Researcher: One glutamate near the end of the target chain seems to dominate this site. What is the target, and what are we starting from?

Modeller: The target is a membrane-bound lysozyme inhibitor of c-type lysozyme from Roseobacteraceae, possibly one domain of it. The binder is a nanobody. Residues are numbered sequentially along each chain shown.

Target sequence: MNTLAFKSTLLAAALTCGASVAAAGTLRCLAQEQCRGDAEAMCAPSSLEIEVRKQNGYNRLWIDKQGPYSADYSLEGSDKRWRVEAFGGQHRLDLKADGQFVYLGNRGKRYSGQCEGQV

Starting binder sequence: EVQLLESGGGLVQPGGSLRLSCAASGRTSSIYAMGWFRQAPGKGREFVATIYRIFGTTYYGDSVKGRFTISRDNSKNTAYLQMNSLRAEDTAVYYCAANVRFGLDSTDEEDYDYWGQGTQVTVSS

Here is the predicted structure of the unmutated complex.
Amino acid sequence: MNTLAFKSTLLAAALTCGASVAAAGTLRCLAQEQCRGDAEAMCAPSSLEIEVRKQNGYNRLWIDKQGPYSADYSLEGSDKRWRVEAFGGQHRLDLKADGQFVYLGNRGKRYSGQCEGQV
Amino acid sequence: EVQLLESGGGLVQPGGSLRLSCAASGRTSSIYAMGWFRQAPGKGREFVATIYRIFGTTYYGDSVKGRFTISRDNSKNTAYLQMNSLRAEDTAVYYCAANVRFGLDSTDEEDYDYWGQGTQVTVSS
């Protein structure tokens, strides 16, 4: 759980402008494409969203806004990898250093796209 | 290579409003975040606001929260800074900046790769 650092608000206290905006520690990914694991070009547009946070030392994922799911994190060279058991199977999120991702879901489905943020 | 062009600066009275624009051109598909920084006379550059490309997530400096709003128009590769309830302390040169490297903290000026020339905002009675 990321607690926002509370900045000094001396001016804000005098002006009563109060709302703090939640900050960093969230990686968000949007799929552009989903494919089956076949050799064929069986791909379609996708809008699957994945969110990754580290909360209290645990890596947690939300997949299409469902979760959190606990994930096992590993670093594979320069690539980041999260493994999670969800939806009756084992799933995997692979993140490249340039922000591209691949998400492997059930039944041979593969999602790919781009992430933003950091965790 | 990315080029950034700011516009919309000027002279305004305290309590007034201005809207700054930053048009990006070139390799705009490489942009992860666009942001605004400002530099008042004799001071260092201060973070104002940033907006991420894909989800439109926004962050604001403490001194402008609740008064300034950053937005973007993806079809025009343009970011906007709506500045309301302006104060004398908002007087500064405002710089647009673009971050093209993944995984960086978009609130630090060192993490921005491309910068505009700046536009002057003066708040004076």
């Amino acid at each position: 759980m990321n607690t926002l650092a509370f900045k000094s608000t001396l001016l804000a206290a005098a002006l009563t402008c109060g709302a703090s905006v939640a900050a960093a520690g969230t990686l968000r990914c949007l799929a552009q494409e989903q494919c089956r694991g076949d050799a064929e070009a069986m791909c379609a547009p996708s809008s699957l969203e994945i969110e990754v946070r580290k909360q209290n030392g645990y890596n947690r994922l939300w997949i299409d806004k469902q979760g959190p799911y606990s994930a096992d994190y590993s670093l594979e060279g320069s690539d980041k990898r999260w493994r999670v058991e969800a939806f009756g199977g084992q799933h995997r999120l692979d993140l490249k250093a340039d922000g591209q991702f691949v998400y492997l879901g059930n039944r041979g489905k593969r999602y790919s796209g781009q992430c933003e943020g950091q965790v | 290579e990315v080029q950034l062009l700011e516009s919309g600066g000027g002279l305004v009275q305290p309590g007034g409003s201005l809207r700054l624009s930053c048009a990006a051109s070139g390799r705009t598909s490489s942009i992860y975040a666009m942001g605004w920084f400002r530099q008042a006379p004799g001071k260092g550059r201060e973070f104002v606001a940033t907006i991420y490309r894909i989800f439109g997530t926004t962050y604001y400096g403490d001194s402008v929260k609740g008064r300034f709003t950053i937005s973007r128009d993806n079809s025009k590769n343009t970011a906007y800074l709506q500045m309301n309830s302006l104060r004398a302390e908002d007087t500064a040169v405002y710089y647009c900046a673009a971050n093209v490297r993944f995984g960086l903290d978009s609130t630090d000026e060192e993490d921005y790769d491309y910068w505009g020339q700046g536009t002057q905002v003066t708040v004076s009675s």

That glutamate is target E116. In the starting model, binder Y52, I54 and F55, all in CDR2, pack against it, as does F102 in CDR3. The backbones of R53, I54 and F55 also hydrogen-bond to it. Around it lie apolar target residues such as L27, L30 and L95, with R28 and E49 adding charge. Structures and binding outcomes alike are computed here; no experiment has tested them.

Researcher: Take a variant with Y32->Q in CDR1 and F55->Y and Y59->M in CDR2. How does it compare with the starting design?

Modeller: The modelled interaction gets much weaker, so the starting design remains the parent sequence. Y32 hydrogen-bonded to Q114 and the backbone of D98, F55 packed across R28, C29, L30, E49 and E116, and Y59 only grazed A23 and A24. The variant has no reliable binding arrangement, so its new contacts can't be read. F55->Y puts a polar hydroxyl on a ring that sat partly among apolar groups, a possible cost, but three substitutions share the result.

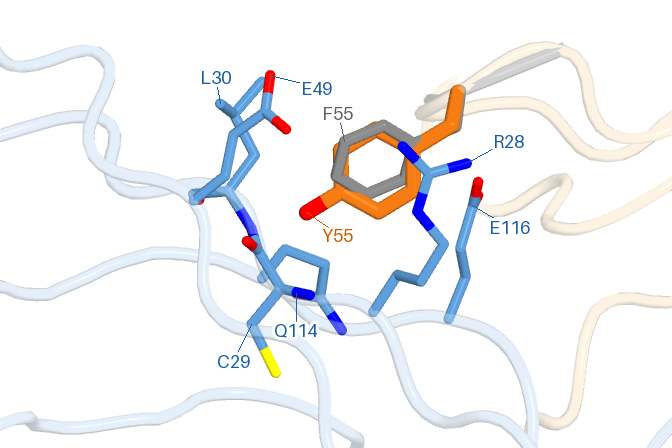
Close-up of F55->Y laid onto the earlier pose, with the old side chain gray, the new one orange, and target residues R28, C29, L30, E49, Q114 and E116 blue. The close-ups each come from a single predicted structure, whose polar contacts are dashed; a bond that most other predictions lack is treated as absent in the text.

Researcher: What about R101->V and D111->N, both in CDR3?

Modeller: With this pair the modelled interaction gets stronger, and both substitutions are carried into the parent sequence. Neither position has a steady target contact before or after. Y32 even loses its hydrogen bond to Q114, while keeping the one to the D98 backbone. Each substitution removes a charge, but the contacts don't explain the gain.

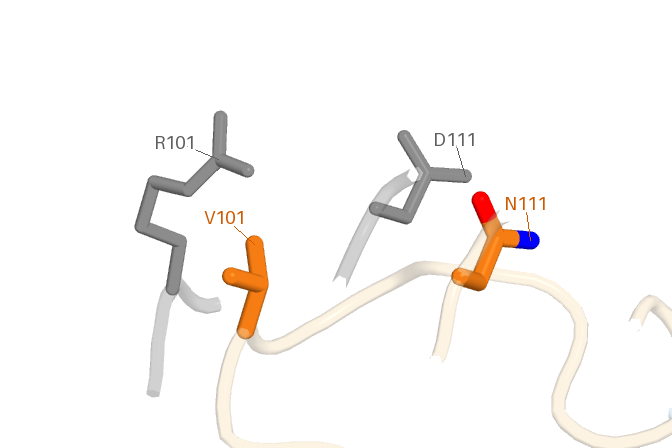
Close-up of R101->V and D111->N, with no target residue close enough to be drawn.

Researcher: Now three CDR2 substitutions on that parent: Y52->G, F55->H and Y59->S.

Modeller: Much weaker, according to the model, so the parent sequence stands. Y52 packed on E116 and G117, F55 covered its patch around E116, and Y59 packed on A23. No dependable pose emerges for the variant. Glycine and serine are far smaller than tyrosine, and histidine is more polar than phenylalanine, so lost apolar contact is a likely cause, though the shares can't be separated.

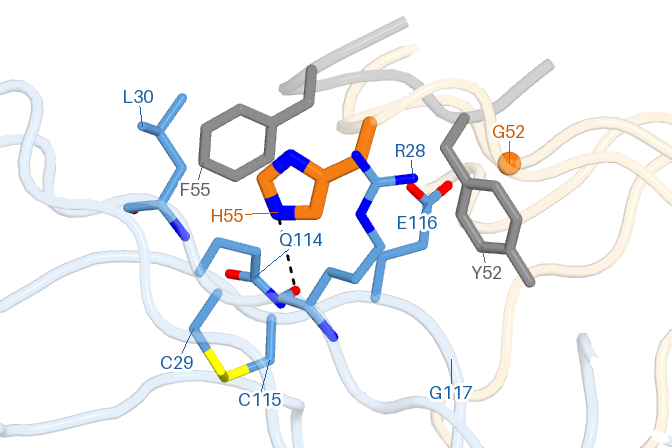
Close-up of F55->H and Y52->G, with target residues R28, C29, L30, Q114, C115, E116 and G117.

Researcher: Does Y59->L in CDR2, paired with D105->P in CDR3, change the picture?

Modeller: It makes the modelled interaction weaker, and neither substitution is kept. Y59 packed on A23, but L59 has no steady contact; the D105 backbone hydrogen bond to Q118 also disappears. The binder shifts, giving Y32 new contacts with E116 and the G117 backbone but costing its bond to the D98 backbone, Y52's packing on G117 and T57's hydrogen bond to R28. Losing the aromatic ring beside A23 may contribute.

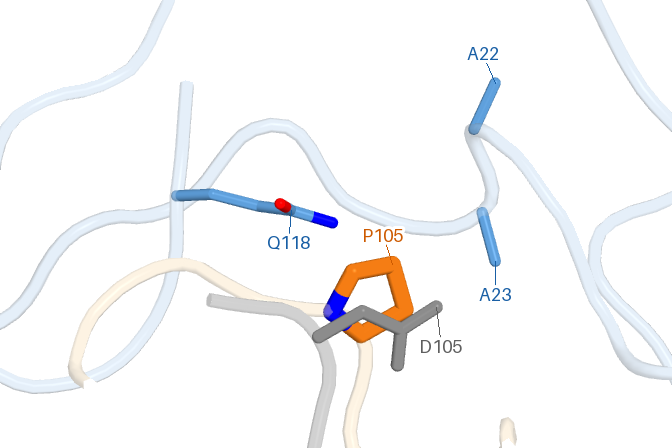
Close-up of D105->P, with target residues A22, A23 and Q118.

Researcher: Staying in CDR3, consider F102->E with S106->N.

Modeller: The prediction is a much weaker interaction, leaving the parent sequence unchanged. F102 packed on L27, L95, D98, G99, C115 and E116, whereas S106 had no steady contact. The variant's pose is too uncertain to interpret. A plausible reason is charge: E102 would bring a negative group into a partly apolar site that already holds D98 and E116.

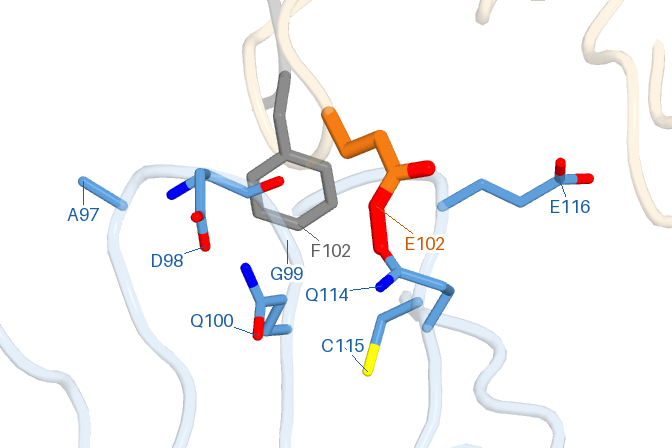
Close-up of F102->E, with target residues A97, D98, G99, Q100, Q114, C115 and E116.

Researcher: And Y32->N in CDR1 together with G56->R in CDR2?

Modeller: Here the modelled interaction gets stronger, and both substitutions join the parent sequence. This happens although Y32 gives up its hydrogen bond to the D98 backbone and N32 merely brushes E116. Position 56 touches E116 lightly both before and after. R56 carries the opposite charge to E116, which might help, but the pair doesn't show which substitution matters.

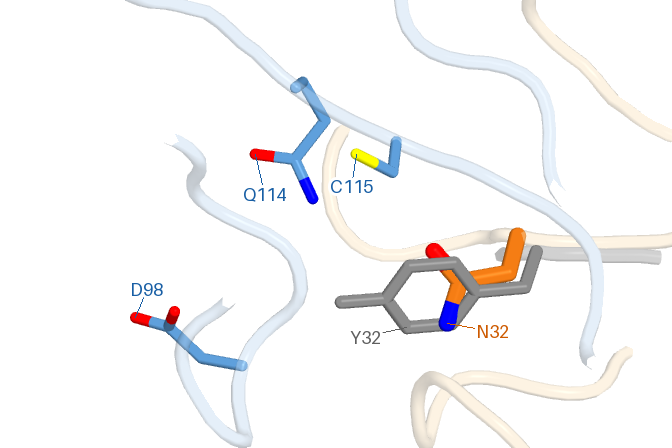
Close-up of Y32->N, with target residues D98, Q114 and C115.

Researcher: Suppose CDR2 takes I54->T and T57->P instead.

Modeller: That variant is predicted to interact much more weakly, so the parent sequence keeps I54 and T57. I54 packed on L30, Q114 and E116 and made a backbone hydrogen bond to E116; T57 hydrogen-bonded to R28. The model finds no trustworthy placement for the replacements. Threonine is more polar than isoleucine and offers less apolar surface, a likely drawback beside L30, but T57->P may also contribute.

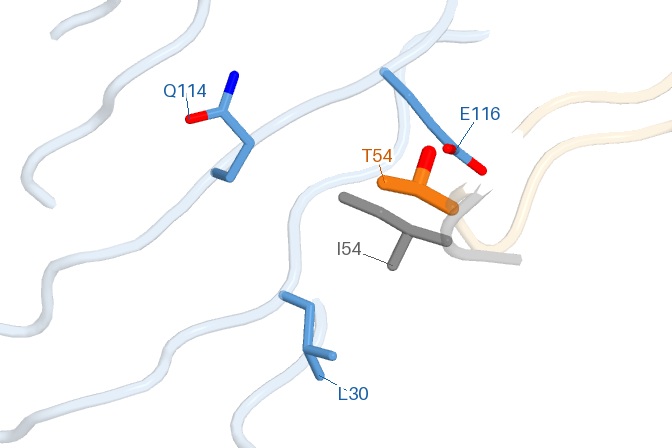
Close-up of I54->T laid onto the earlier pose, with target residues L30, Q114 and E116.

Researcher: What follows from Y52->E and R56->G in CDR2, with L104->V in CDR3?

Modeller: A much weaker modelled interaction; all three are dropped. Y52's packing on E116 and G117 gives way to a glutamate close to E116, so repulsion between like charges is a reasonable inference. Positions 56 and 104 still only graze E116 and Q118, respectively. The pose moves, and R53 loses its backbone hydrogen bond to E116.

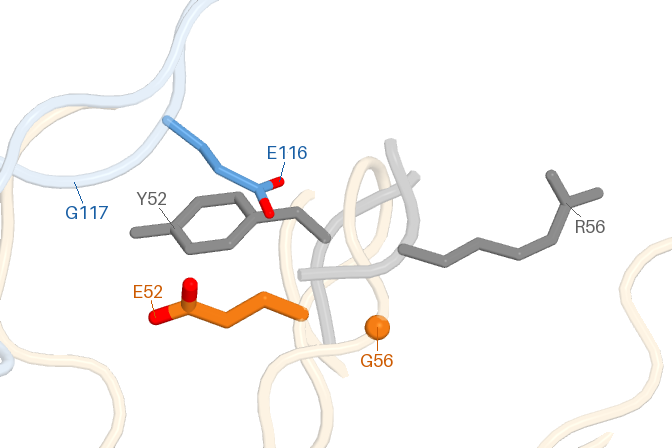
Close-up of Y52->E and R56->G, with target residues E116 and G117.

Researcher: Could I54->L in CDR2 go with F102->Y and G103->R in CDR3?

Modeller: Not favourably in this prediction: the interaction gets much weaker, and the parent sequence stays put. I54 packed around L30 and E116, F102 filled the site from L27 to E116, and G103 lightly touched G117 and Q118. No credible pose is available for the variant. Tyrosine keeps the ring at 102 but adds a polar group, and arginine is much bulkier than glycine; either could disturb the fit.

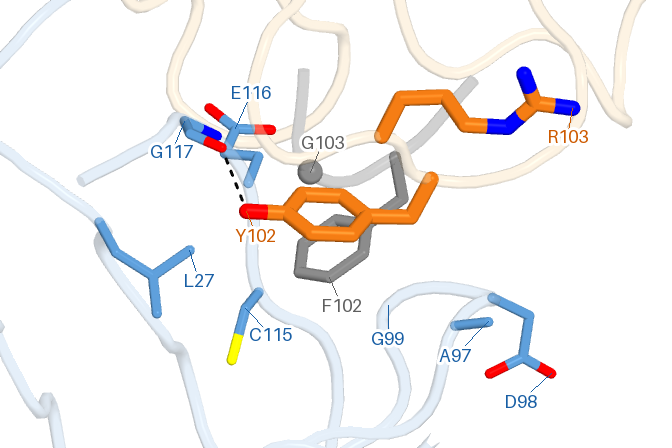
Close-up of F102->Y and G103->R, with target residues L27, A97, D98, G99, C115, E116 and G117.

Researcher: Next, S29->F in CDR1, Y52->E in CDR2 and N99->L in CDR3.

Modeller: The modelled interaction weakens, so none of these is adopted. Positions 29 and 99 lack steady target contacts in both models. E52 again replaces tyrosine packing with a negative charge near E116, a probable source of repulsion, this time with R56 still present. T57 also loses its hydrogen bond to R28.

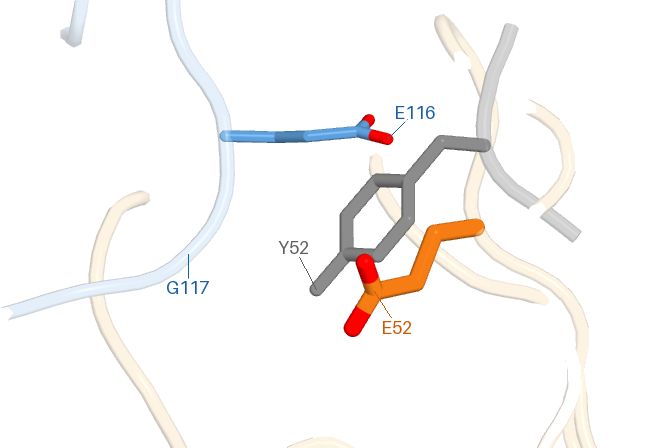
Close-up of Y52->E, with target residues E116 and G117.

Researcher: How does the parent respond to F55->E in CDR2 plus G103->L and D105->L in CDR3?

Modeller: Its predicted interaction becomes much weaker, and the substitutions are set aside. F55 supplied broad packing from R28 to E116, while G103 and D105 made only slight contacts near Q118. The variant can't be placed with confidence. Swapping an apolar ring for a charged side chain probably hurts at 55, although the two leucines could matter too.

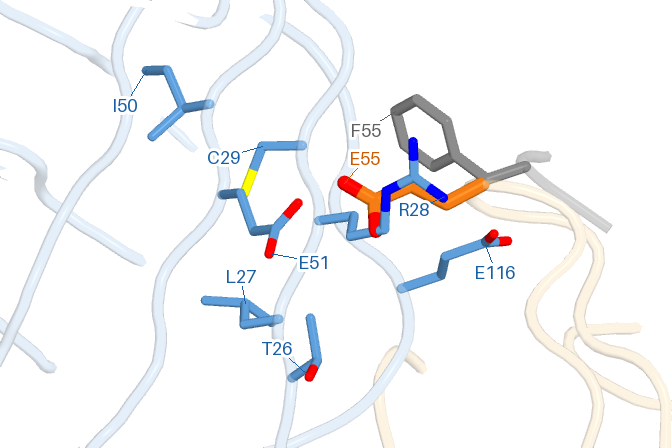
Close-up of F55->E laid onto the earlier pose, with target residues T26, L27, R28, C29, I50, E51 and E116.

Researcher: Consider three CDR3 substitutions: N99->L, S106->P and D113->G.

Modeller: Together they make the modelled interaction stronger, and all three enter the parent sequence. L99 and G113, like the residues they replace, have no steady target contact. P106 gains a light touch on Q118, and the binder shifts. That small contact doesn't account for the improvement, and no single substitution can be credited.

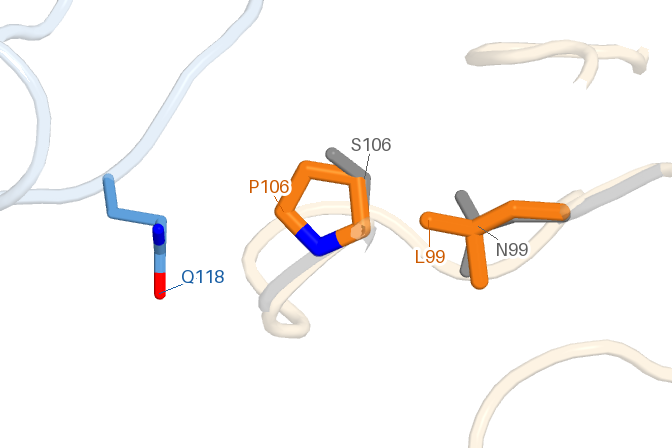
Close-up of S106->P and N99->L, with the old binder laid onto the new pose and target residue Q118 drawn.

Researcher: With that parent, try I54->P and F55->R in CDR2 and L104->Y in CDR3.

Modeller: The computed interaction gets much weaker, so the parent sequence is retained. I54 and F55 had packed side by side on L30 and E116, each with a backbone hydrogen bond to E116; L104 barely reached Q118. The new pose is unreliable. Replacing F55 with a charged, non-aromatic arginine likely sacrifices apolar contact, but I54->P and L104->Y cloud the comparison.

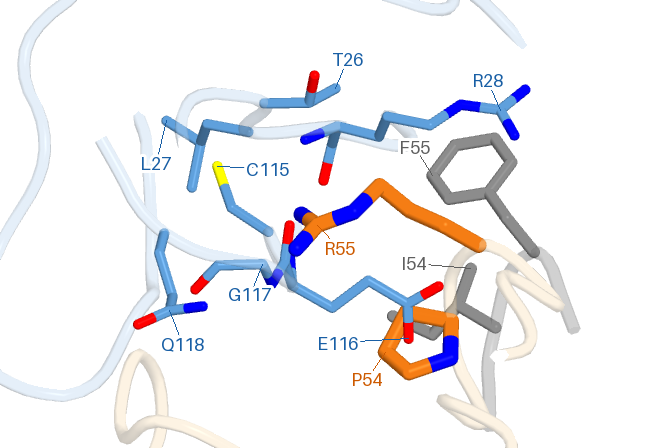
Close-up of F55->R and I54->P laid onto the earlier pose, with target residues T26, L27, R28, C115, E116, G117 and Q118.

Researcher: Does D105->M with T107->Q, again in CDR3, do anything useful?

Modeller: The model says weaker, and the parent sequence is unchanged. Yet M105 packs on Q118, where D105 made only a slight contact, and Y52 gains a hydrogen bond to Q118 as the pose shifts. Position 107 has no steady contact either way. The visible contacts don't explain the loss.

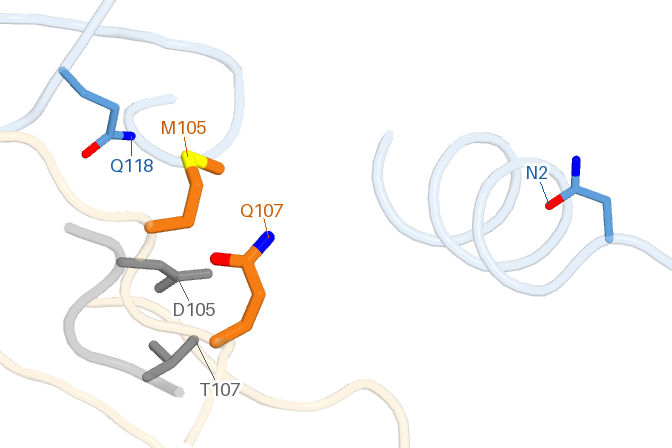
Close-up of D105->M and T107->Q, with target residues N2 and Q118.

Researcher: What if the CDR2 changes are conservative, I54->L and F55->Y, alongside L104->Q in CDR3?

Modeller: Even so, the modelled interaction gets much weaker, and the parent sequence holds. L54 keeps L30 and E116 but loses Q114. Y55 gains a side-chain hydrogen bond to the C29 backbone, yet no longer packs on L30 or E49. Both retain their backbone bonds to E116, but R53 loses its own. Q104 still only grazes Q118. Reduced apolar packing by the more polar Y55 is one likely factor.

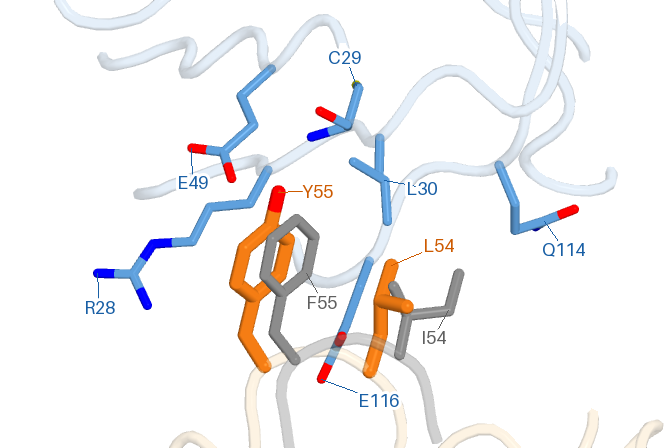
Close-up of F55->Y and I54->L, with target residues R28, C29, L30, E49, Q114 and E116.

Researcher: Then L104->H and T107->N in CDR3?

Modeller: This variant's predicted interaction is weaker, so neither substitution is taken up. H104 makes the same slight contact with Q118 as L104, and position 107 remains without a steady one. The pose shifts, however, and Y59 stops packing on A23. That lost aromatic contact may explain part of the decline.

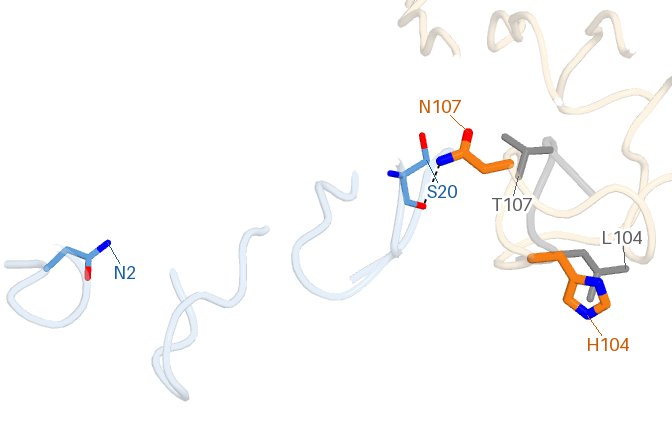
Close-up of T107->N and L104->H, with target residues N2 and S20.

Researcher: And L104->H with G103->T instead?

Modeller: The modelled interaction gets much weaker, and the parent sequence stays as it is. H104 now packs on Q118 and makes a backbone hydrogen bond to it, more than L104 managed. T103 touches G117 and Q118 as lightly as G103 did. The pose shifts, but the listed contacts offer no clear reason for the loss.

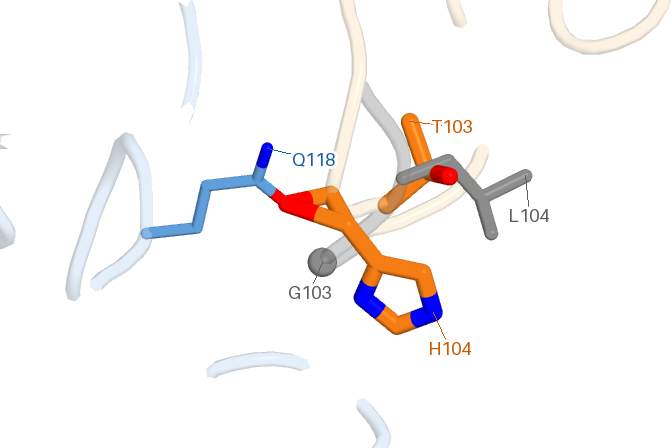
Close-up of L104->H and G103->T, with the old binder laid onto the new pose and target residue Q118 drawn.

Researcher: Which sequence comes out best overall?

Modeller: The parent carrying Y32->N, G56->R, N99->L, R101->V, S106->P, D111->N and D113->G. Its modelled interaction is much stronger than the starting design's.

Final binder sequence: EVQLLESGGGLVQPGGSLRLSCAASGRTSSINAMGWFRQAPGKGREFVATIYRIFRTTYYGDSVKGRFTISRDNSKNTAYLQMNSLRAEDTAVYYCAALVVFGLDPTDEENYGYWGQGTQVTVSS

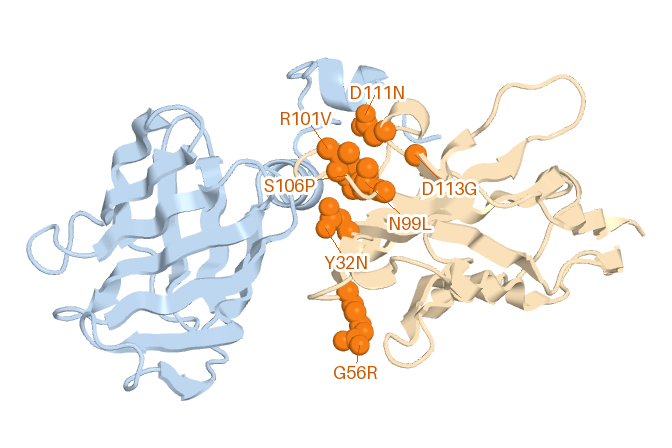
The whole final complex, with the target pale blue, the binder pale orange, and side chains that differ from the start shown as orange spheres.

Researcher: So what does this target want from a binder?

Modeller: The predictions favour keeping an apolar and aromatic core around target E116. At 55, phenylalanine is best supported: tyrosine, histidine, glutamate and arginine all appear in much weaker variants, always with other substitutions. At 102, keep phenylalanine; glutamate and tyrosine both fare poorly in company. At 54, isoleucine is favoured over threonine, leucine and proline, with the same reservation.

Keep tyrosine at 52, where it packs on E116 and G117. Glycine loses there, and glutamate loses twice, so avoid placing negative charge beside E116. Tyrosine at 59 also looks worth keeping: in the final model it packs on A23 and hydrogen-bonds to its backbone. R53 was never changed; its backbone bond to E116 is worth preserving.

Y32's early hydrogen bonds proved dispensable in the model, since N32 arrives with a gain alongside R56. In CDR3, changes at 103, 104 and 105 never helped, although each had company. Extra contact with Q118 is therefore no guarantee of stronger predicted binding. The gains at 99, 101, 106, 111 and 113 came in groups with little or no direct contact, so keep those groups together until their members are tested separately.